# Fitting a helical minibinder to a DUF5076 protein

How can a small helical protein match a surface where charged groups lie among aromatic rings and aliphatic side chains? Covering the nonpolar parts releases water, but any polar group buried along with them needs a new partner. That is the problem posed by this site on a DUF5076 domain-containing protein from Hyphomicrobiales.

Target sequence: MSRYTITVTGRGRSDPEAIIGYDPPLQTYFLQAFPHEETDEPALWLGTYERDFDTIVALHAAAFAKGYDFAPIAEEVAAQLAADKAKHAGRPRHGGCLGEPLRKPHFE

Starting binder, 85 residues: MSELKRRLENVGMKNLERMLRLAKYVPEDKLDLVDMYLDRIEEAMAELEVTKSPSARRFLRSDLRWNKRILRNLMIMFYRRAKAA

Structure prediction before any mutation:
């Protein structure tokens, strides 16, 4: 999972510490912005289900539909996120191939 | 299963009793996926214990928040699939 800080704007406010990322097991880009001061719940929270957003364009469209916006992602950030996506392309949603060996618990 | 329940308790999942009941519906071949999200949660919790920078702490809280939500969503999904069969 890779994550980067970006600026998200909307509804008369700006969050310069919003988080954009890609999660290989879920095969989705994700975005979090405007955490509530008391509850820490983000007002904008996208990409929490499998295959929600296959592209940054789709993620941006969803943010825009909710009244938010962000500038085009820096090429270096977009390339790193795409590298994570490409590294895991074609993997099933099963987590057994997440770049580390995983073992099932053993009970005798 | 007892290890999964122990880890759910230790990371402080919201609505813990519900999460413990959902644990039995996690398919054997999906335990590695669940373990991966628990590993991320535990790592973020450990990093928060030694992190002082407000920006770094915000980043780690975002990690913690996101991975806990995903784990909850996955466990609910496994339950729904088990009941729809």

All structures and binding effects here are computed, and none was measured in an experiment.

The binder meets the target with helices 3 and 4. Each variant is made from, and compared with, the best design so far, called the parent sequence.

## Helix 3 and its surroundings

Binder Asp29, in helix 3, only grazes target Lys104. What is the call on D29Y: keep, cut, or indifferent?

Indifferent: predicted binding is about level, and the parent sequence stands. Tyr29 lies against target Leu98 and Pro101, and binder Lys30 also reaches Leu98, but the added contact brings no clear benefit.

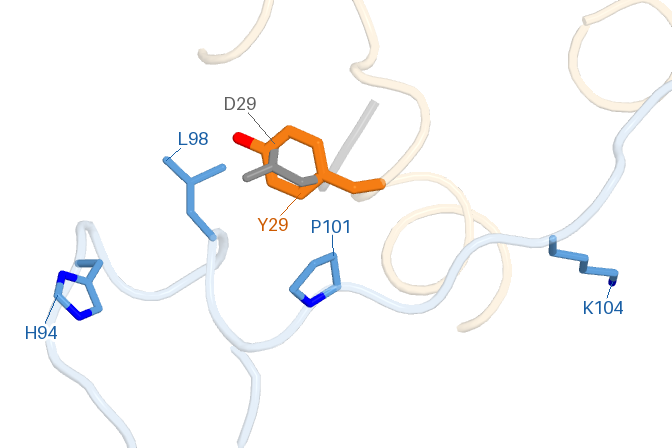
D29Y, with the old side chain gray, the new one orange, and target His94, Leu98, Pro101 and Lys104 blue. Dashes in these pictures mark polar contacts in a single prediction; a bond that most other predictions lack is treated as absent in the text.

Binder Tyr37 hydrogen-bonds to target Asp23 and rests against both it and Pro25. Is Y37I bad news for binding?

Yes, predicted binding is far worse, and Tyr37 stays. The variant cannot be placed reliably on the target. Isoleucine has neither a hydroxyl for the carboxylate nor a ring for the proline, which may explain the loss.

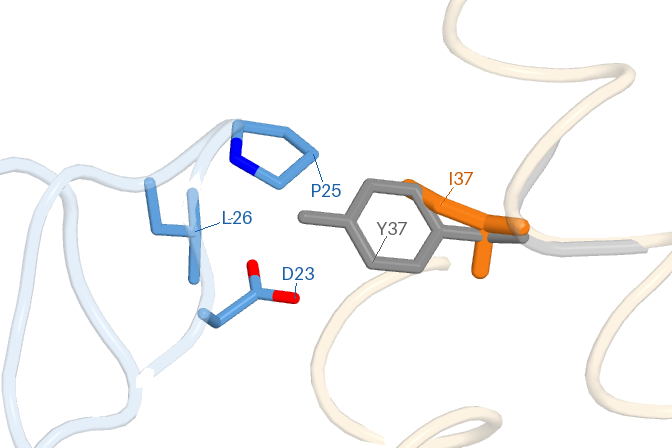
Y37I laid onto the parent sequence's pose, with target Asp23, Pro25 and Leu26.

Binder Lys24, in helix 2, has no lasting contact with the target. Does the binder bind better with K24G?

No, the prediction is about the same, and the change is not adopted. Glycine makes no stable contact either, and its usual cost to a helix does not show here.

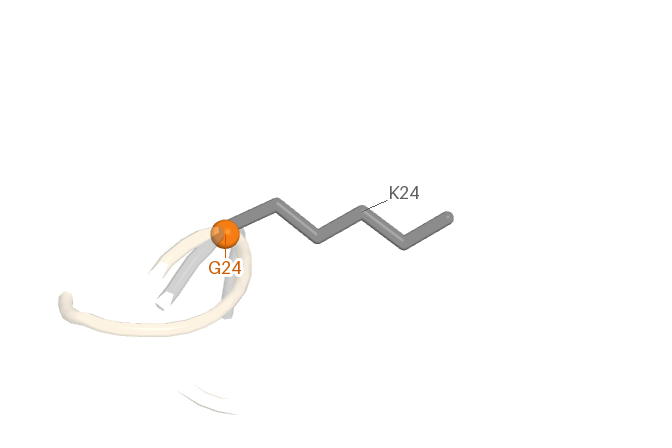
K24G, with no target residue near enough to draw.

## Helix 4 against the target's strands

Binder Trp66 sits among target Met1, Asp23, Leu26, Phe30 and Gln32. Is the effect of W66Y on affinity enhancing, neutral, or detrimental?

Enhancing, by prediction, and W66Y enters the parent sequence. The binder shifts, with Tyr66 touching target Met1, Asp23, Phe30 and Trp45 and hydrogen-bonding to Asp23 and the Gly47 backbone. Tyrosine probably suits this mixed patch because it keeps an aromatic face while satisfying nearby polar groups.

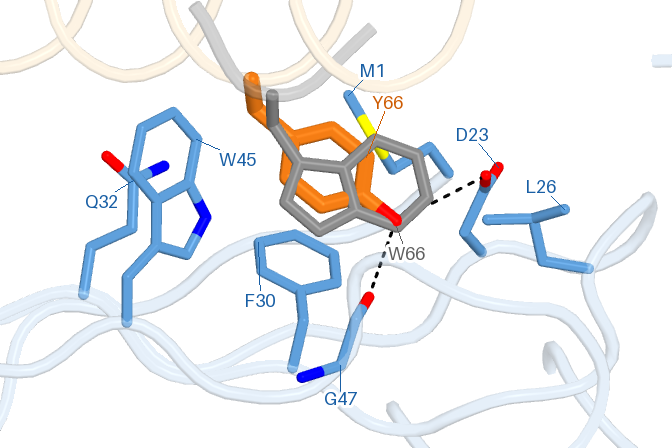
W66Y among target Met1, Asp23, Leu26, Phe30, Gln32, Trp45 and Gly47.

Binder Arg58 forms salt bridges with target Asp15 and Glu17, hydrogen-bonds to the Glu17 backbone, and leans on Glu17 and Pro35. Is binding preserved, improved, or reduced following R58F?

Predicted binding is sharply reduced, so Arg58 stays. Phe58 touches target Glu17 and Ile19 but cannot pair with an acid, the likely problem. As the binder moves, its Ser55 loses a hydrogen bond to target Glu17, and its Leu33 and Tyr37 lose some packing. New contacts from binder Arg40 and Met77 do not compensate.

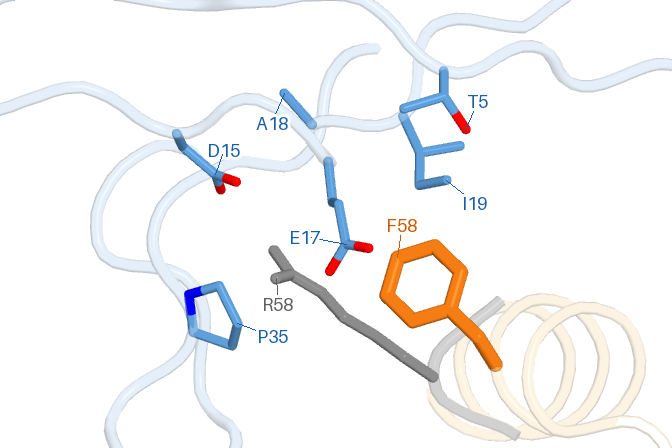
R58F with target Asp15, Glu17, Ile19 and Pro35.

Binder Phe59 covers target Arg3 and Ile19, while binder Ile70 meets target Leu26 and Thr48. Briefly, what do F59Y and I70T together do to binding?

They are predicted to impair it severely, and both are dropped. No dependable bound arrangement emerges. Each puts a hydroxyl into a packing position, where shedding water may be costly, but neither can be blamed individually.

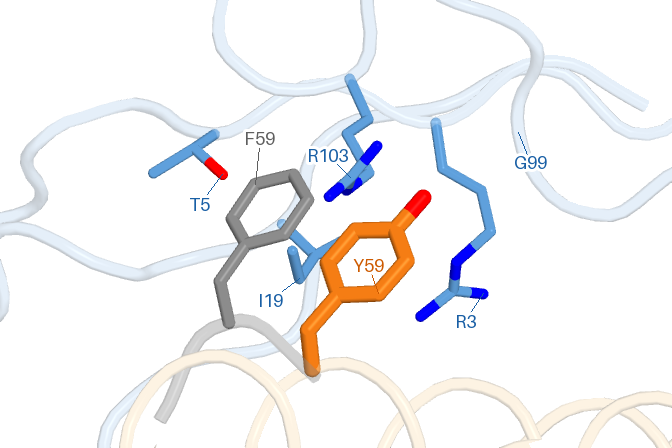
F59Y with target Arg3, Thr5 and Ile19.

## Around the target's Pro25

Binder Leu33 rests on target Pro25. What is the call on L33R: keep, cut, or indifferent?

Cut: predicted binding worsens. Arg33 hydrogen-bonds to the target's Pro25 backbone in place of the old packing, and binder Tyr66 loses its hydrogen bond to target Asp23. The new bond seems a poor exchange for those interactions.

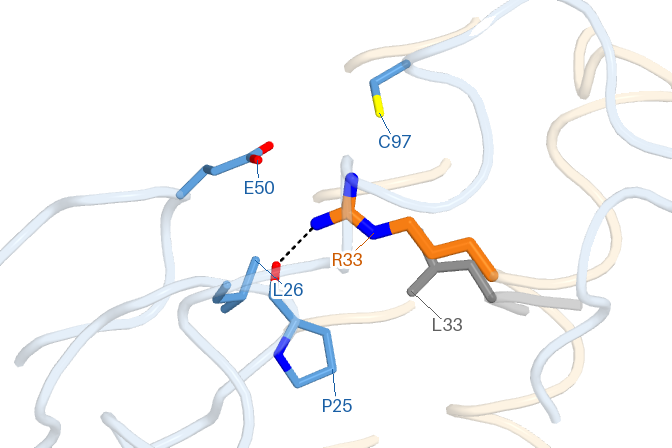
L33R with target Pro25, Leu26, Glu50 and Cys97.

Binder Arg40 lies along target Met1 and forms a salt bridge with Asp23, whereas binder Asp32 has no regular partner on the target. Are D32T and R40I together bad news for binding?

Yes, very bad news in the prediction, and neither is kept. The binder's placement becomes uncertain. Removal of the salt bridge is a plausible cause, although the pairing leaves a role for D32T open.

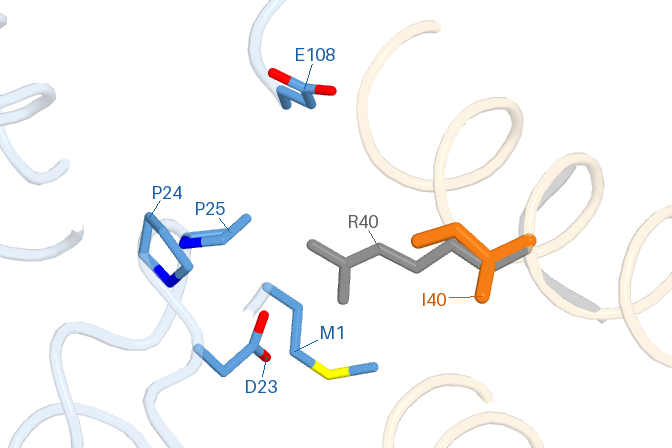
R40I laid onto the parent sequence's pose, with target Met1, Asp23, Pro24 and Pro25.

Binder Tyr37 offers its hydroxyl to target Asp23 and also contacts Pro25. Does the binder bind better with Y37L?

No, modelled binding is far worse, and the change is discarded. Leu37 merely brushes target Leu26. In the shifted complex, binder Leu33 slides from target Pro25 to Leu26, and binder Ser55 lets go of target Glu17. Since isoleucine also fares badly, hydrophobic bulk alone appears unable to replace this tyrosine.

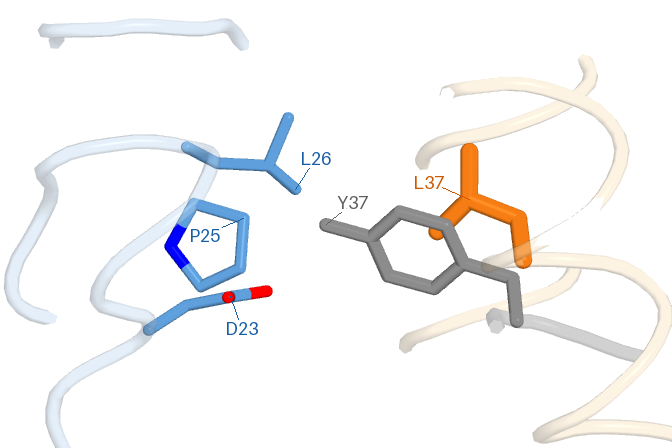
Y37L with target Asp23, Pro25 and Leu26.

## Across both contact helices

Binder Arg65 forms a salt bridge with target Asp40, hydrogen-bonds to its backbone and to Gln32, and touches Pro42 and Trp45. Binder Asn73 hydrogen-bonds to the target's Thr48 backbone and contacts Tyr49. Are R65K and N73H together enhancing, neutral, or detrimental?

Detrimental to predicted affinity, so the parent sequence stands. The binder docks differently, with Lys65 retaining only the salt bridge and His73 against target Trp45 and Thr48. Both positions lose hydrogen bonds, and either loss could matter.

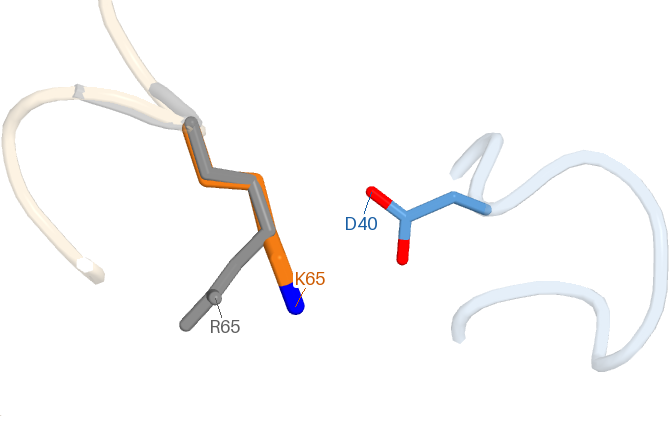
R65K with target Asp40, the old binder laid onto the new pose.

Binder Leu33 contacts target Pro25, while binder Asp39 makes no sustained contact. Is binding preserved, improved, or reduced following L33F with D39A?

Greatly reduced, in the computation, and both are set aside. Phe33 keeps target Pro25 and adds Gly96 and Cys97, while Ala39 remains unengaged. The binder shifts, and its Arg69 leaves target Thr48. The larger ring may disturb the fit, but an indirect effect of D39A cannot be excluded.

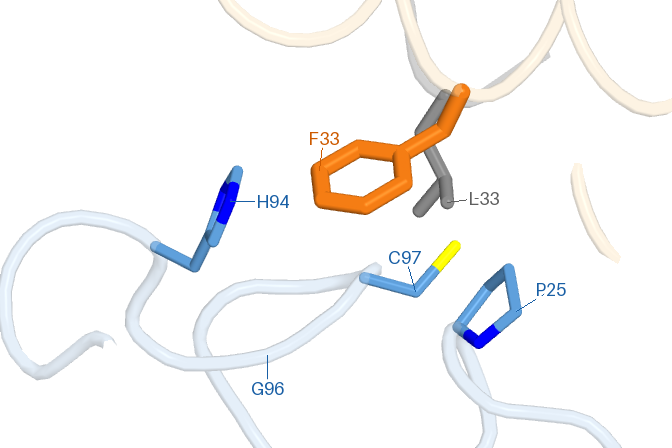
L33F with target Pro25, His94, Gly96 and Cys97.

Binder Tyr66 hydrogen-bonds to target Asp23 and the Gly47 backbone while touching Met1, Phe30 and Trp45. In brief, what does Y66R do to binding?

It impairs predicted binding, and Tyr66 stays. Arg66 forms a salt bridge with target Asp23, keeps the Gly47 bond, and contacts Phe30 and Gln32. Yet the binder moves, and its Leu33, Tyr37 and Ser55 all lose interactions. Polar partners alone seem insufficient here, and the ring's shape probably helps seat the binder.

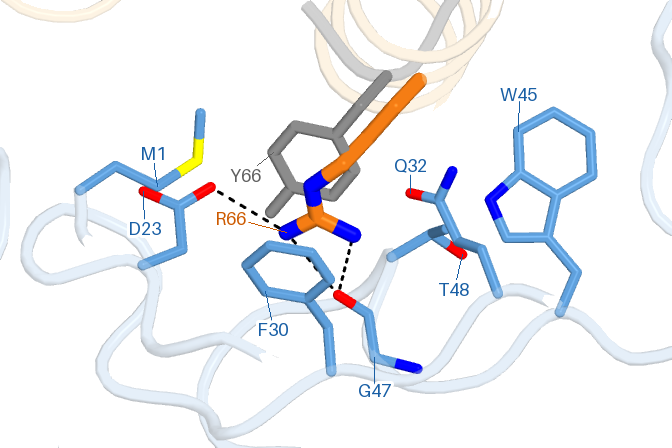
Y66R with target Asp23, Phe30, Gln32, Trp45 and Gly47.

Binder Arg69 forms a salt bridge with target Glu41 and lies over Trp45 and Thr48. Next to it, binder Ile70 touches target Leu26 and Thr48. What is the call on R69K with I70V: keep, cut, or indifferent?

Keep: predicted binding improves, and both join the parent sequence. Lys69 and Val70 retain the packing partners, though the salt bridge disappears, as does a hydrogen bond from binder Ser62 to target Gln32. Target Thr48 gains contact with binder Tyr66 and a further hydrogen bond from binder Asn73. Smaller side chains may let helix 4 settle against this loop, but the credit belongs to the pair.

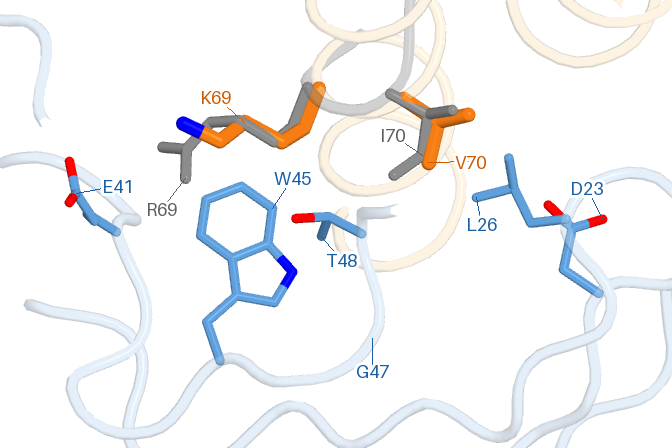
R69K and I70V with target Leu26, Glu41, Trp45 and Thr48.

## The flanks and the outer surface

Neither binder Pro27, in the loop before helix 3, nor binder Asp29 consistently touches the target. Are P27T and D29Y together bad news for binding?

Yes, predicted binding falls steeply, and neither is retained. Thr27 stays unengaged, Tyr29 meets target Cys97, and binder Arg58 loses its hydrogen bond to the target's Glu17 backbone. These contacts hardly explain so large a drop. Losing proline's rigidity might matter, but D29Y was neutral only in an earlier parent sequence, so P27T is not isolated.

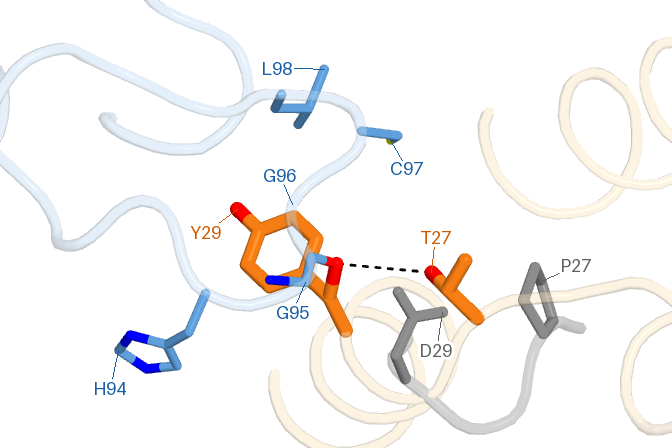
P27T and D29Y with the target stretch from His94 to Leu98.

Binder Asn73 now hydrogen-bonds to both the backbone and side chain of target Thr48, and touches Tyr49. Does the binder bind better with N73V?

No, it is expected to bind far worse, so Asn73 stays. Val73 still meets target Tyr49, but its side chain cannot hydrogen-bond, the probable cause. Binder Tyr66 also parts from target Thr48, and the restored bond between binder Ser62 and target Gln32 does not make up the difference.

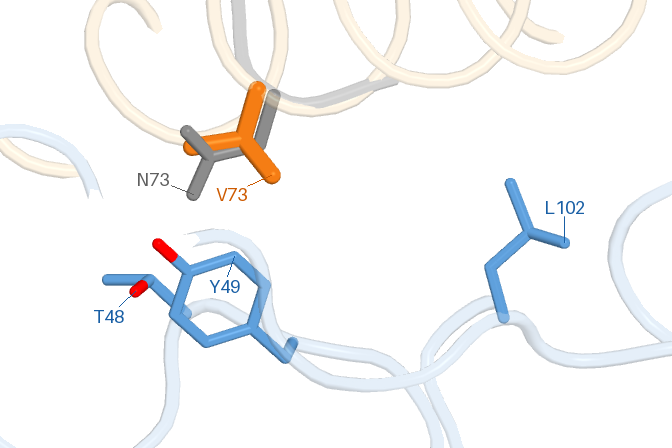
N73V with target Thr48, Tyr49 and Leu102.

Binder Phe59 lies against target Arg3 and Ile19, and binder Asp63 forms a salt bridge with the same arginine. How do F59L and D63E together classify: enhancing, neutral, or detrimental?

Strongly detrimental to computed affinity, and both are rejected. Leu59 hydrogen-bonds through its backbone to target Arg3 but lacks the ring's packing, while Glu63 keeps the salt bridge and adds target Met1. Binder Ser62 and Arg65 gain contacts, but binder Ser55 and Arg58 lose some, including the salt bridge to target Asp15. Either the missing ring or the longer acid could be unsettling this end of helix 4.

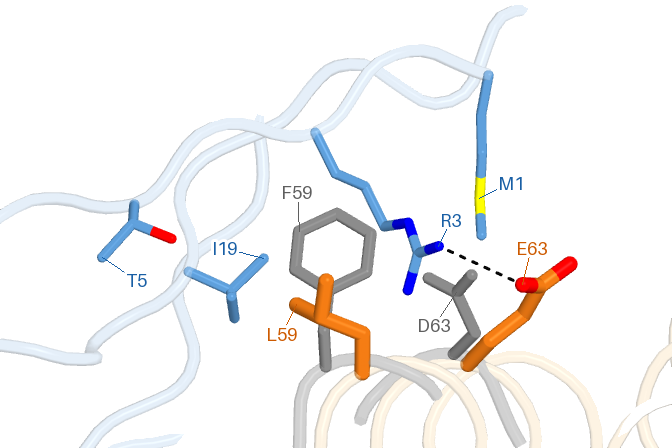
F59L and D63E with target Met1, Arg3, Thr5 and Ile19.

Binder Glu28, at the start of helix 3, has no persistent target contact. Is binding preserved, improved, or reduced following E28Q?

Predicted binding is preserved, and the parent sequence is unchanged. Gln28 finds no partner either, so this charge seems to matter little.

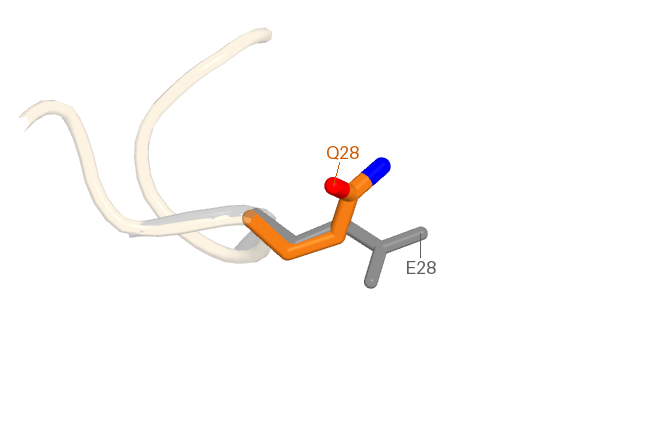
E28Q, with no target residue close enough to show.

Binder Lys5, in helix 1, does not engage the target in any steady way. Briefly, what does K5L do to binding?

It has essentially no predicted effect and is not carried forward. Leu5 likewise stays out of the interface, which probably explains the result.

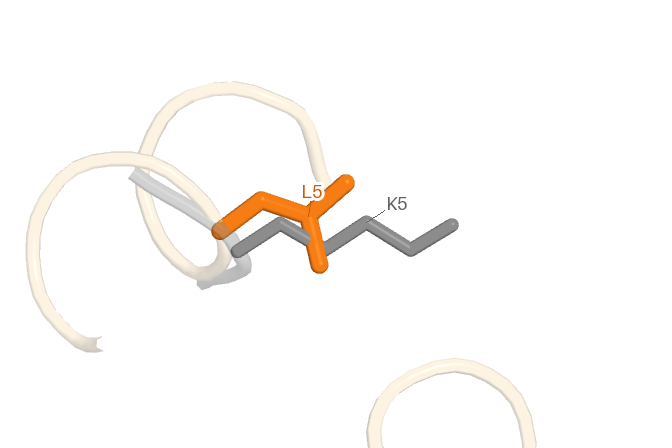
K5L, with no target residue within drawing range.

## What the whole interface asks for

The best design carries W66Y, R69K and I70V. Its predicted binding is far better than that of the starting binder, and its interface is modelled with confidence.

Final sequence: MSELKRRLENVGMKNLERMLRLAKYVPEDKLDLVDMYLDRIEEAMAELEVTKSPSARRFLRSDLRYNKKVLRNLMIMFYRRAKAA

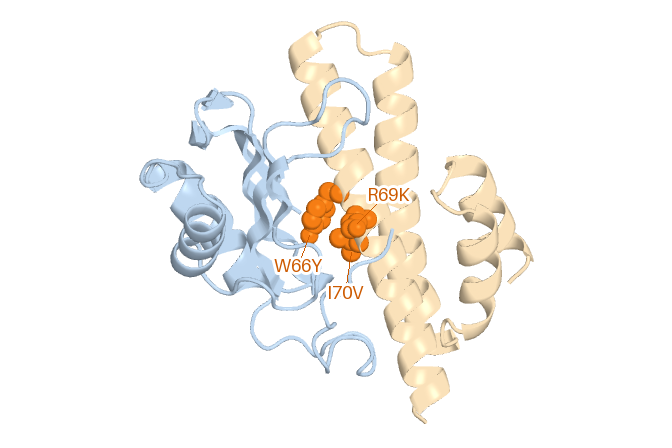
The whole final complex, with the target pale blue, the binder pale orange, and the side chains changed by W66Y, R69K and I70V as orange spheres.

The predictions favor a binder that surrounds target Asp23 with polar partners while covering the nonpolar surface beside it. Tyrosines at binder positions 37 and 66 do both jobs, with binder Arg40 supplying a countercharge and binder Leu33 and Met36 covering target Pro25. Along helix 4, they favor Arg58 for target Asp15 and Glu17, Asn73 for hydrogen bonds to target Thr48, and the smaller Lys69 and Val70 as a pair. Binder Phe59 and Asp63 at target Arg3, and binder Arg65 at target Asp40, also look worth keeping, although, like Arg40, they were altered only alongside other changes.

The predictions argue against aliphatic residues at binder position 37, arginine at 33 or 66, and nonpolar replacements at 58 or 73. Single changes outside the interface, and extra contacts with the target's C-terminal region, bring no predicted gain.